Replacing Residues in a Minibinder Against a DUF177 Domain Protein

What is the target? It is a DUF177 domain-containing protein from Myxococcia, and the sequence used here may be only one domain of it.

The target sequence is: MDHRFVIDVHEVPTHEGSWVFPIPQEWGRGAFEGCEVEALEEPGELEVRVTKTGEGYLVEGRVRLTVAATCVRCLQPVPLEIDAPIAALYVPGPAGEPAGAGDDEAGEDEEPRPDDGPEVEHFQDHRLVLDSYVRDTVLLEVPMNPRCAVECRLPERPRGAS

Where does the binder sit? The site centers on a target helix running from S132 to E141. Around it lie the strand residue E121 and three loop stretches: E33 to V37, P112 to E119, and V142 to M144. The surface is mixed. D115, D116, E119, E121, D136 and E141 are acidic, R135 is basic, and L139, L140, V142 and M144 are nonpolar.

What is the binder? It is a minibinder of 81 residues that meets this site mainly through its first two helices.

The starting design is: QRLRFMSPRELKRMARFALRTLRRLRREGRASGADERAIRFAFRYFVKNPELVSSPESFFEELRYFMPDDIVDELRRRYYQ

In silico complex, binder last:
């Protein structure tokens, strides 16, 4: 459960700051486990811009990563270049990694945000942890039936010398 | 009207919520990686069949075809908190 894409809010300059993270294969190998998506050896790149806004931080940017997904027709891996925007508002709050991480109801000065804005994420301990958001962004960009680089046909299987 | 169906962008927001919540449920031992795979499948299915999902409520109701009711009920409960 080691997080890779972490920004300490104390390091955000007065108005905004920018970060670039490599996305190593080992991170993707763990993040996509069990999802039939594999990280390739070439590292990806996560570019983020963090803007302080009220009690939270608006995280915007772009994730670039090549993954392999299994073609459902020919069962061969298909490389897919993911290049997707990210945007999330990180607010201080109770939603930490552990479930039921205590009662955080004491910080109730935040107004409700029904479905009309950017996605809302929570942070604790002054750390913006982007790993889950990035993982989900990549996974939702992968089509169910990736297009093969060549025709999607079953591999030819010779039977003896015929 | 046709514009009442959830757009792919809106469906993606719902799917992202579901994936985030399922990850927490997995840590609690109440869900598995199969449930996350089901969300990915359902998301693509709803994008291809937009008439099935017109609201967050119908998103959860249609999810019942892809995963157990108790998981859907928990996702729904956390969405409306």
């Amino acid at each position: 459960m080691d997080h890779r894409f972490v920004i300490d809010v104390h390091e955000v300059p007065t108005h905004e700051g920018s970060w670039v993270f490599p996305i190593p294969q080992e991170w993707g190998r763990g993040a996509f486990e069990g999802c039939e998506v594999e990280a390739l050896e070439e590292p990806g790149e996560l570019e983020v811009r963090v803007t302080k806004t009220g009690e939270g931080y608006l995280v915007e940017g772009r994730v670039r990563l090549t993954v392999a997904a299994t073609c459902v027709r020919c069962l061969q891996p298909v490389p897919l270049e993911i290049d997707a925007p990210i945007a999330a508002l990180y607010v201080p709050g109770p939603a930490g990694e552990p479930a039921g991480a205590g009662d955080d109801e004491a910080g109730e000065d935040e107004e409700p945000r029904p479905d009309d804005g950017p996605e809302v994420e929570h942070f604790q301990d002054h750390r913006l942890v982007l790993d889950s958001y990035v993982r989900d962004t990549v996974l939702l960009e992968v089509p169910m039936n990736p297009r093969c680089a060549v025709e999607c046909r079953l591999p030819e299987r010779p039977r003896g010398a015929s | 009207q046709r514009l009442r169906f959830m757009s792919p962008r809106e469906l993606k927001r719902m799917a992202r919520f579901a994936l985030r919540t399922l990850r927490r449920l997995r840590r609690e031992g109440r869900a598995s990686g199969a449930d996350e795979r089901a969300i990915r499948f359902a998301f693509r299915y709803f994008v291809k069949n937009p008439e099935l999902v017109s609201s967050p409520e119908s998103f959860f109701e249609e999810l019942r075809y892809f995963m157990p009711d108790d998981i859907v009920d928990e996702l729904r409960r956390r969405y409306y908190q």

How far can the results be trusted? Every structure and every binding effect described here is computed, not measured, so each is a plausible prediction and no more. The reference is the best design so far, and it changes only when a mutant ranks better.

1. What happens when a small side chain on helix 1 is exchanged for a longer, polar one, in the replacement A15Q? The mutant ranks worse than the starting design, which stays the reference. In the reference, A15 rests against the target's L140. In the mutant, the model gives no dependable placement for Q15, so its new contacts cannot be read. A likely reason is that a larger, polar side chain suits the space beside nonpolar L140 less well than a small, nonpolar one.

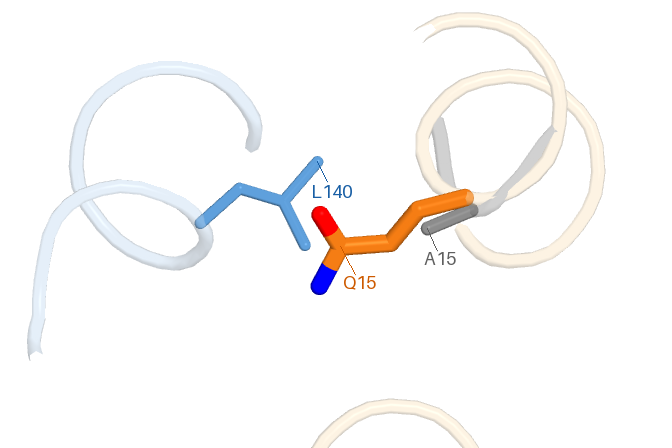
A15Q, laid onto the earlier design's pose, with the old side chain in gray, the new one in orange and the target's L140 in blue. In every panel, a dashed line is a polar contact in that particular model; some don't hold up in repeat predictions, and the text doesn't count them.

2. Can a nonpolar side chain stand in for a charged one on helix 1, as in R16M? The predicted effect is close to neutral, so the reference is unchanged. R16 touches the target's E119, Y133 and T137, forms a salt bridge with E119, and hydrogen-bonds to T137 and to the backbone of Y133. M16 gives up those polar links and touches Y133, D136 and L140 instead. The pose also shifts, and the binder's R40 and Y45 gain contacts with the target's C35 and M144. Perhaps the new nonpolar contact with L140 makes up for some of the lost polar ones.

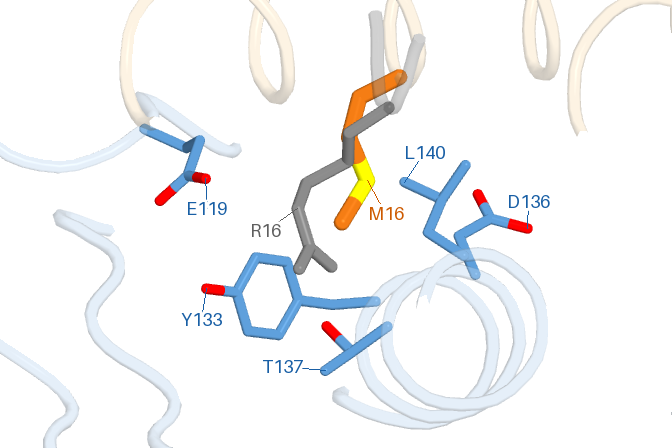
R16M, with the target's E119, Y133, D136, T137 and L140.

3. What if the charge is reversed on helix 2, with E36K? This replacement is expected to hurt, and the reference stays as it is. E36 forms a salt bridge with the target's R135. The model does not place K36 reliably, so no new contact can be claimed for it. Charge offers a simple inference: a negative side chain attracts R135, while a positive one repels it.

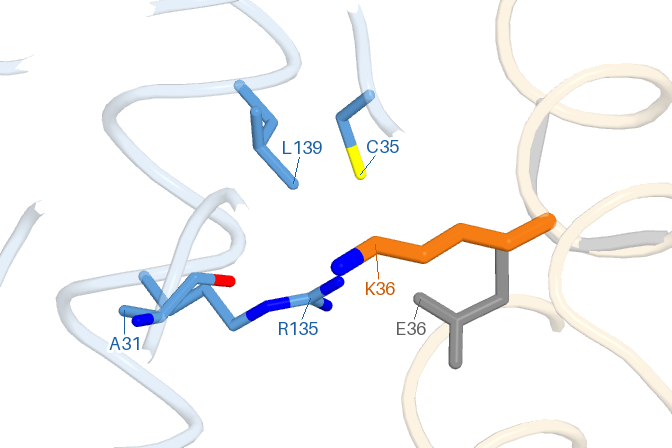
E36K, laid onto the earlier design's pose, with the target's A31, C35, R135 and L139.

4. How does the neighboring position respond when its charge is removed, in R37M? Predicted affinity is much higher, and the mutant becomes the new reference. R37 hydrogen-bonds to the backbone of the target's G34 and lies against C35. M37 leaves both and sits against the target's E36. The pose shifts as well, and the binder's R9 gains hydrogen bonds to the backbone of D116 and G117. Those new bonds may contribute, but the contacts do not show how much of the gain comes from M37 itself.

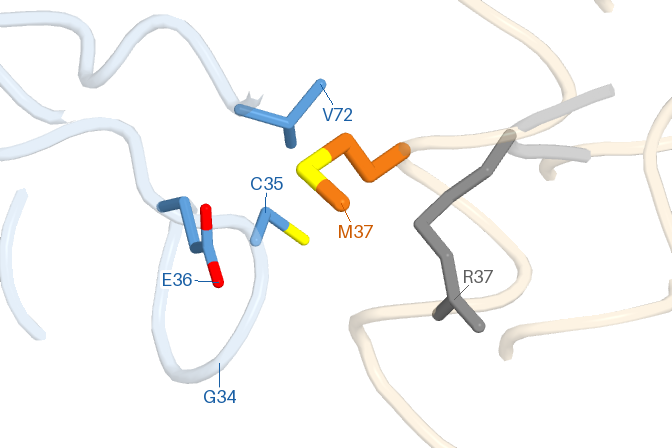
R37M, with the target's G34, C35, E36 and V72.

5. With M37 in place, what does a branched nonpolar side chain do at position 16, in R16I? The mutant ranks worse, so the reference is kept. R16 touches E119 and Y133 on the target, with a salt bridge to E119 and hydrogen bonds to T137 and the backbone of Y133. I16 still touches E119 and Y133 and adds D136 and L140, but it has none of the polar links. Their loss cannot be the whole story, because R16M also gave them up and held level, though in an earlier reference. The contacts leave the difference between the two unexplained.

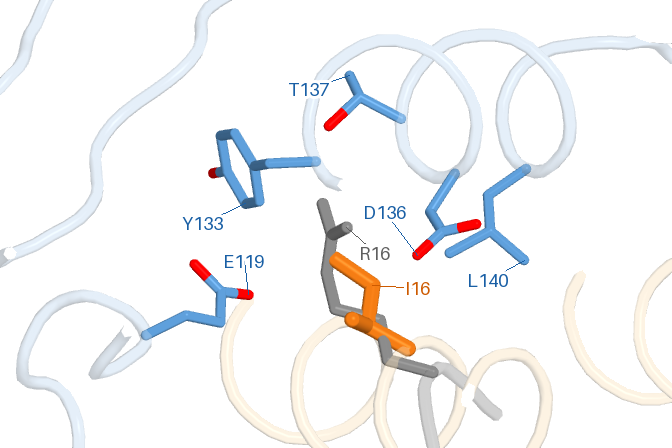
R16I, with the target's E119, Y133, D136, T137 and L140.

6. Is the charge on helix 1 needed at position 20, where R20M removes it? The replacement is predicted to diminish binding strongly, and the reference does not change. R20 forms a salt bridge with the target's E121, whereas M20 makes only slight contact with D136. The binder's R16 partly steps in, forming salt bridges with E121 and D136, but it loses its hydrogen bond to T137. R44 also loses one to the backbone of L140. The likeliest reason is the missing positive charge in an acidic part of the target.

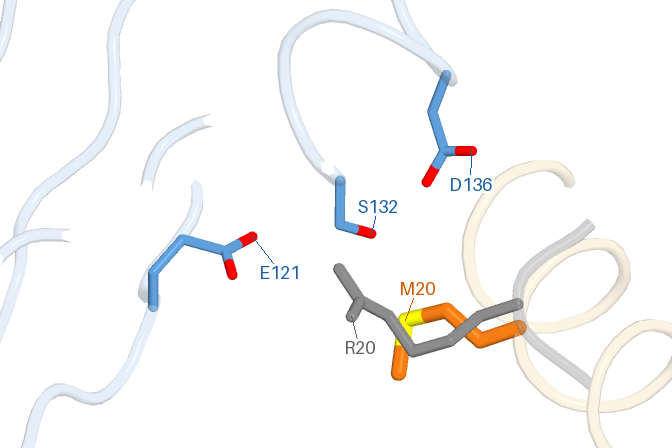
R20M, with the target's E121, S132 and D136.

7. What does a neutral but still polar side chain do near the end of the target helix, in R44Q? It is expected to help, and the mutant becomes the reference. R44 hydrogen-bonds to the backbone of L140 and E141 and touches E141 and M144. Q44 hydrogen-bonds to the backbone of V142 and M144 instead, and keeps its contact with M144. The pose shifts, bringing the binder's M37 and R40 against M144 and giving R40 a hydrogen bond to the backbone of L139. It seems that hydrogen bonding matters here more than positive charge.

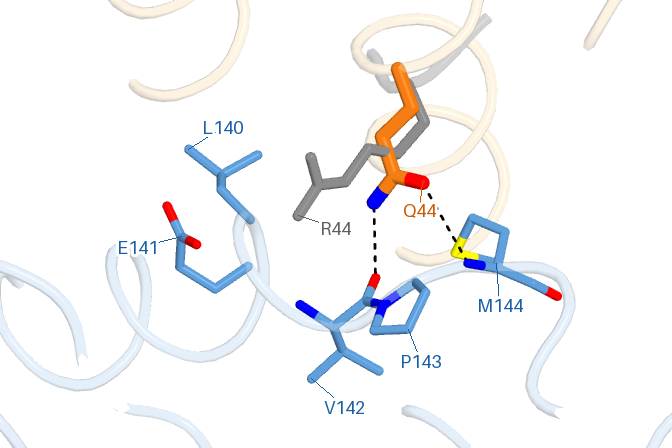
R44Q, with the target's L140, E141, V142, P143 and M144.

8. If position 44 lies beside nonpolar residues, would a fully nonpolar side chain do, as in Q44I? Predicted affinity is far lower, and Q44 stays in the reference. I44 touches the target's P143 and M144 but forms no hydrogen bonds, while Q44 has them to the backbone of V142 and M144. Nearby, the binder's M37 loses M144, and R40 exchanges its hydrogen bonds to the backbone of C35 and L139 for a contact with V142. Isoleucine's side chain cannot hydrogen-bond, which probably accounts for part of the drop.

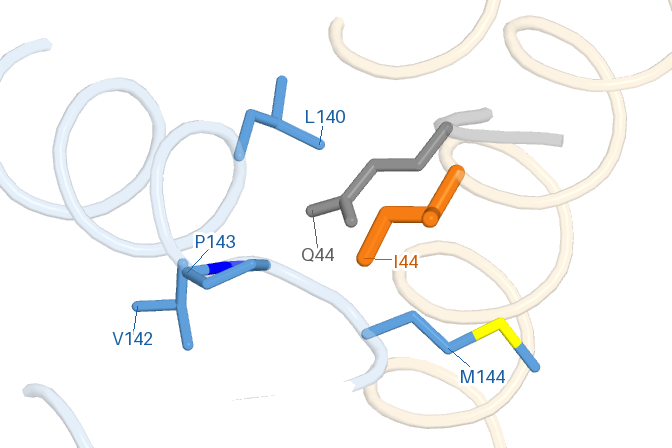
Q44I, with the target's L140, V142, P143 and M144.

9. Could an aromatic ring replace the acid on helix 2, in E36F? The predicted effect is negative, so the reference keeps E36. Both side chains touch the target's C35, but only E36 forms the salt bridge with R135. The pose shifts, R40 gains a hydrogen bond to the backbone of V142, and the binder's R26 no longer sits near the like-charged R135. As with E36K, losing the negative charge opposite R135 is the probable cause.

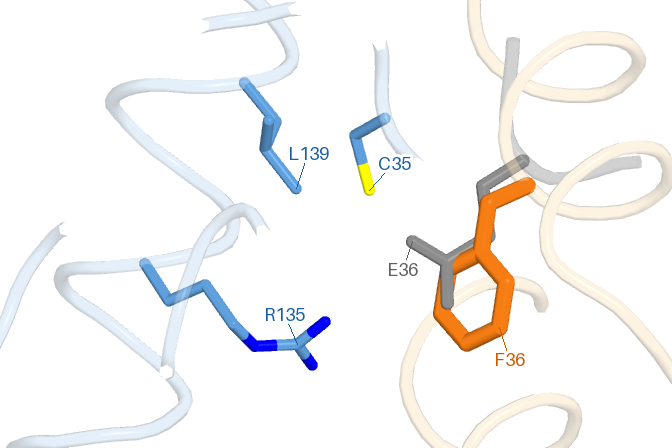
E36F, with the target's C35, R135 and L139.

10. What follows from reversing a charge on helix 1, with R23D? The mutant ranks better and becomes the reference. R23 lies close to the target's R135, which carries the same charge, while D23 rests directly against it. The pose shifts: the binder's R16 now touches D136 and R20 forms a salt bridge with it, though R40 loses its hydrogen bond to the backbone of C35. A fair inference is that repulsion has been turned into attraction.

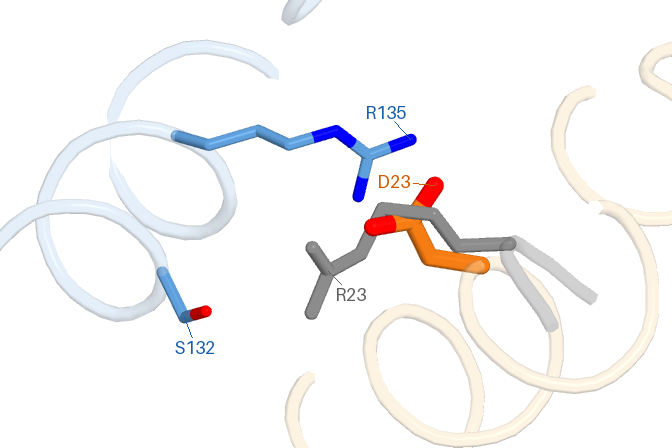
R23D, with the target's S132 and R135.

11. Does a large aromatic side chain suit helix 1 where it faces L140, in K12F? This one is predicted to weaken binding greatly, and K12 remains in the reference. K12 touches only L140, while F12 reaches E119, Y133, T137 and L140. More contact at this position does not mean a better design. The pose shifts, R9 loses D116, and R16 gives up E119 for salt bridges with E121 and D136. The bulky ring may be disturbing its neighbors, though the contacts alone do not prove it.

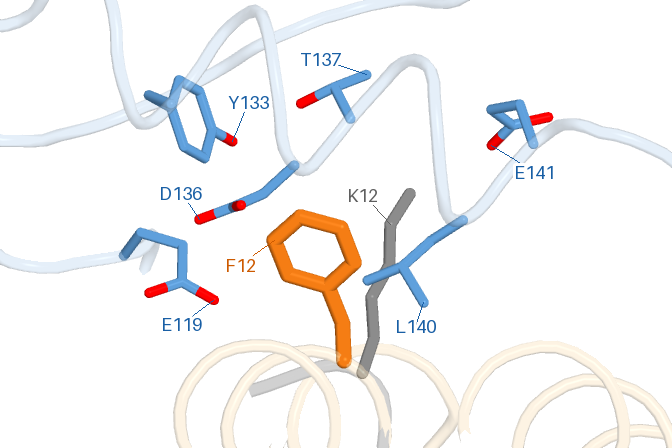
K12F, with the target's E119, Y133, D136, T137, L140 and E141.

12. What does one added hydroxyl group do on helix 2, in F43Y? The mutant ranks about level with the reference, which is retained. F43 and Y43 both lie against the target's L140, and although the pose shifts, no other change in contact stands out. The aromatic ring is common to both, which fits the small effect.

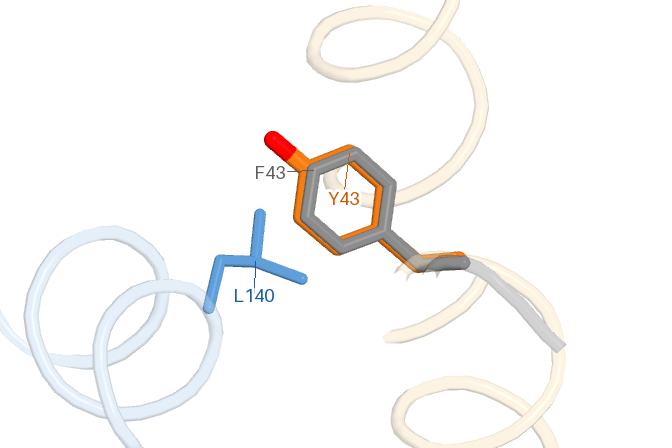
F43Y, with the target's L140.

13. Can a small polar side chain take the place of an aromatic one at position 41, in F41N? Predicted affinity is higher, and the mutant is the new reference. F41 and N41 both touch the target's M144, so the direct contact does not explain the gain. Farther away, the binder's R9 exchanges D116 for D115, and its E10 no longer sits close to the like-charged D115. Less repulsion there may help, but the link to N41 is uncertain.

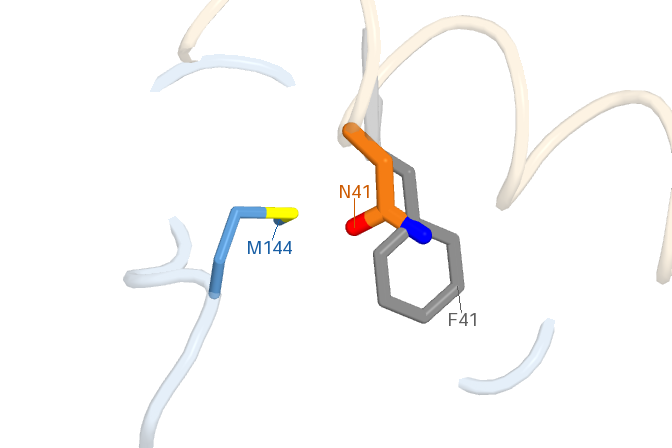
F41N, with the target's M144.

14. Does F43Y fare any differently now that N41 is present? It ranks worse this time, and F43 stays. Both side chains again touch the target's L140, and no contact is seen to change. The contacts therefore give no reason for the result, or for its difference from the earlier near tie.

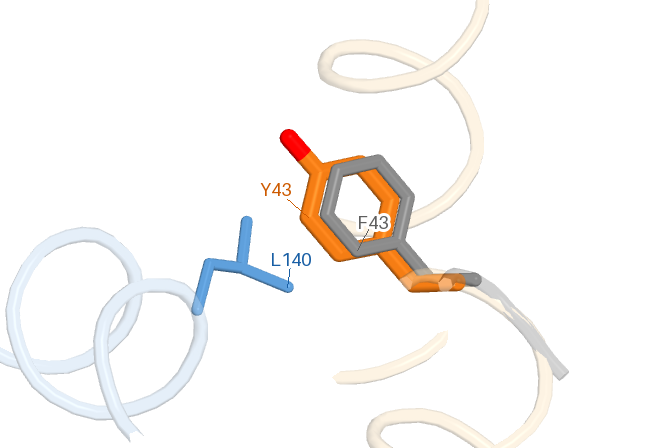
F43Y, in the newer reference, with the target's L140.

15. And does K12F find a better setting in this reference? Binding is again predicted to be much weaker, so K12 is kept. F12 touches Y133, T137 and L140, where K12 touches L140 alone. The binder's R16 gains salt bridges with E121 and D136 and a hydrogen bond to S132, but loses its contact with E119 and its hydrogen bond to the backbone of Y133. R9 also loses D115. As before, a large ring probably upsets the neighboring contacts.

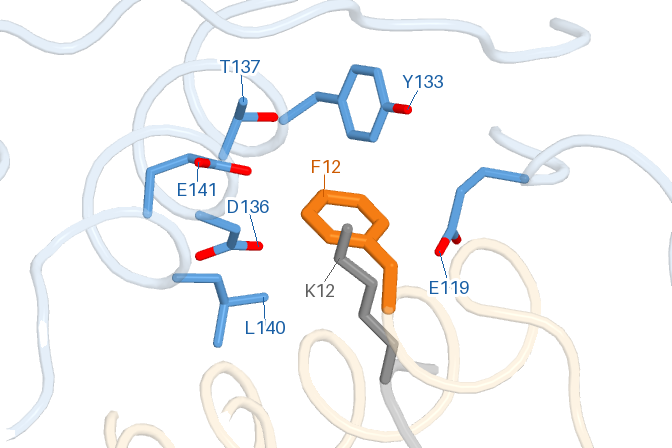
K12F, in the newer reference, with the target's E119, Y133, D136, T137, L140 and E141.

Which design ends up best? It is the F41N mutant, which carries R37M, R44Q, R23D and F41N together and ranks far better than the starting design.

The final sequence is: QRLRFMSPRELKRMARFALRTLDRLRREGRASGADEMAIRNAFQYFVKNPELVSSPESFFEELRYFMPDDIVDELRRRYYQ

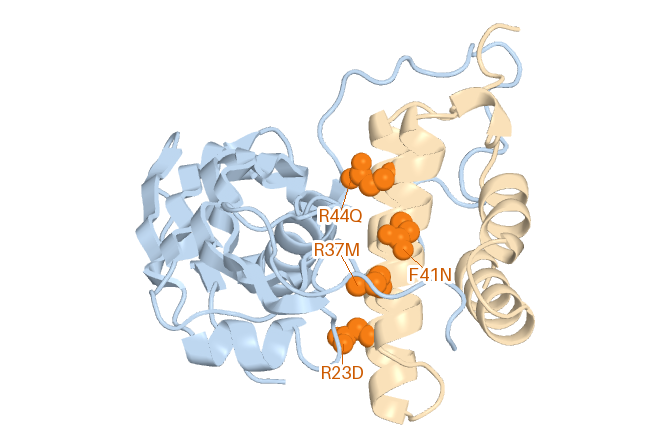
The whole final complex, with the target in pale blue, the binder in pale orange, and the side chains that differ from the start as orange spheres.

What does this target want from a binder? On helix 1, the predictions favor positive charge facing the acidic patch. R20 pairs with E121 and D136 in the final model, and losing its charge costs a great deal. R16 pairs with E119, but the need for arginine there is less clear, since methionine held level and isoleucine did worse.

What suits R135? Negative charge does. E36 forms a salt bridge with it, and both lysine and phenylalanine rank worse at that position. D23 also pairs with R135 in the final model, and it ranks above arginine.

What belongs beside L140 and M144? Near L140, the predictions favor keeping A15 small, K12 in place of a large ring, and F43, whose tyrosine variant never ranked better. Near M144, position 44 favors a neutral side chain that can hydrogen-bond: glutamine ranks above arginine, and isoleucine falls far behind. N41 and M37 are also favored, but the reasons are less certain, because other contacts changed along with them.

What is best avoided? The predictions speak against positive charge facing R135, against removing the charge at position 20, and against judging a replacement by how much it touches. F12 gains contacts both times and is still predicted to bind far less well.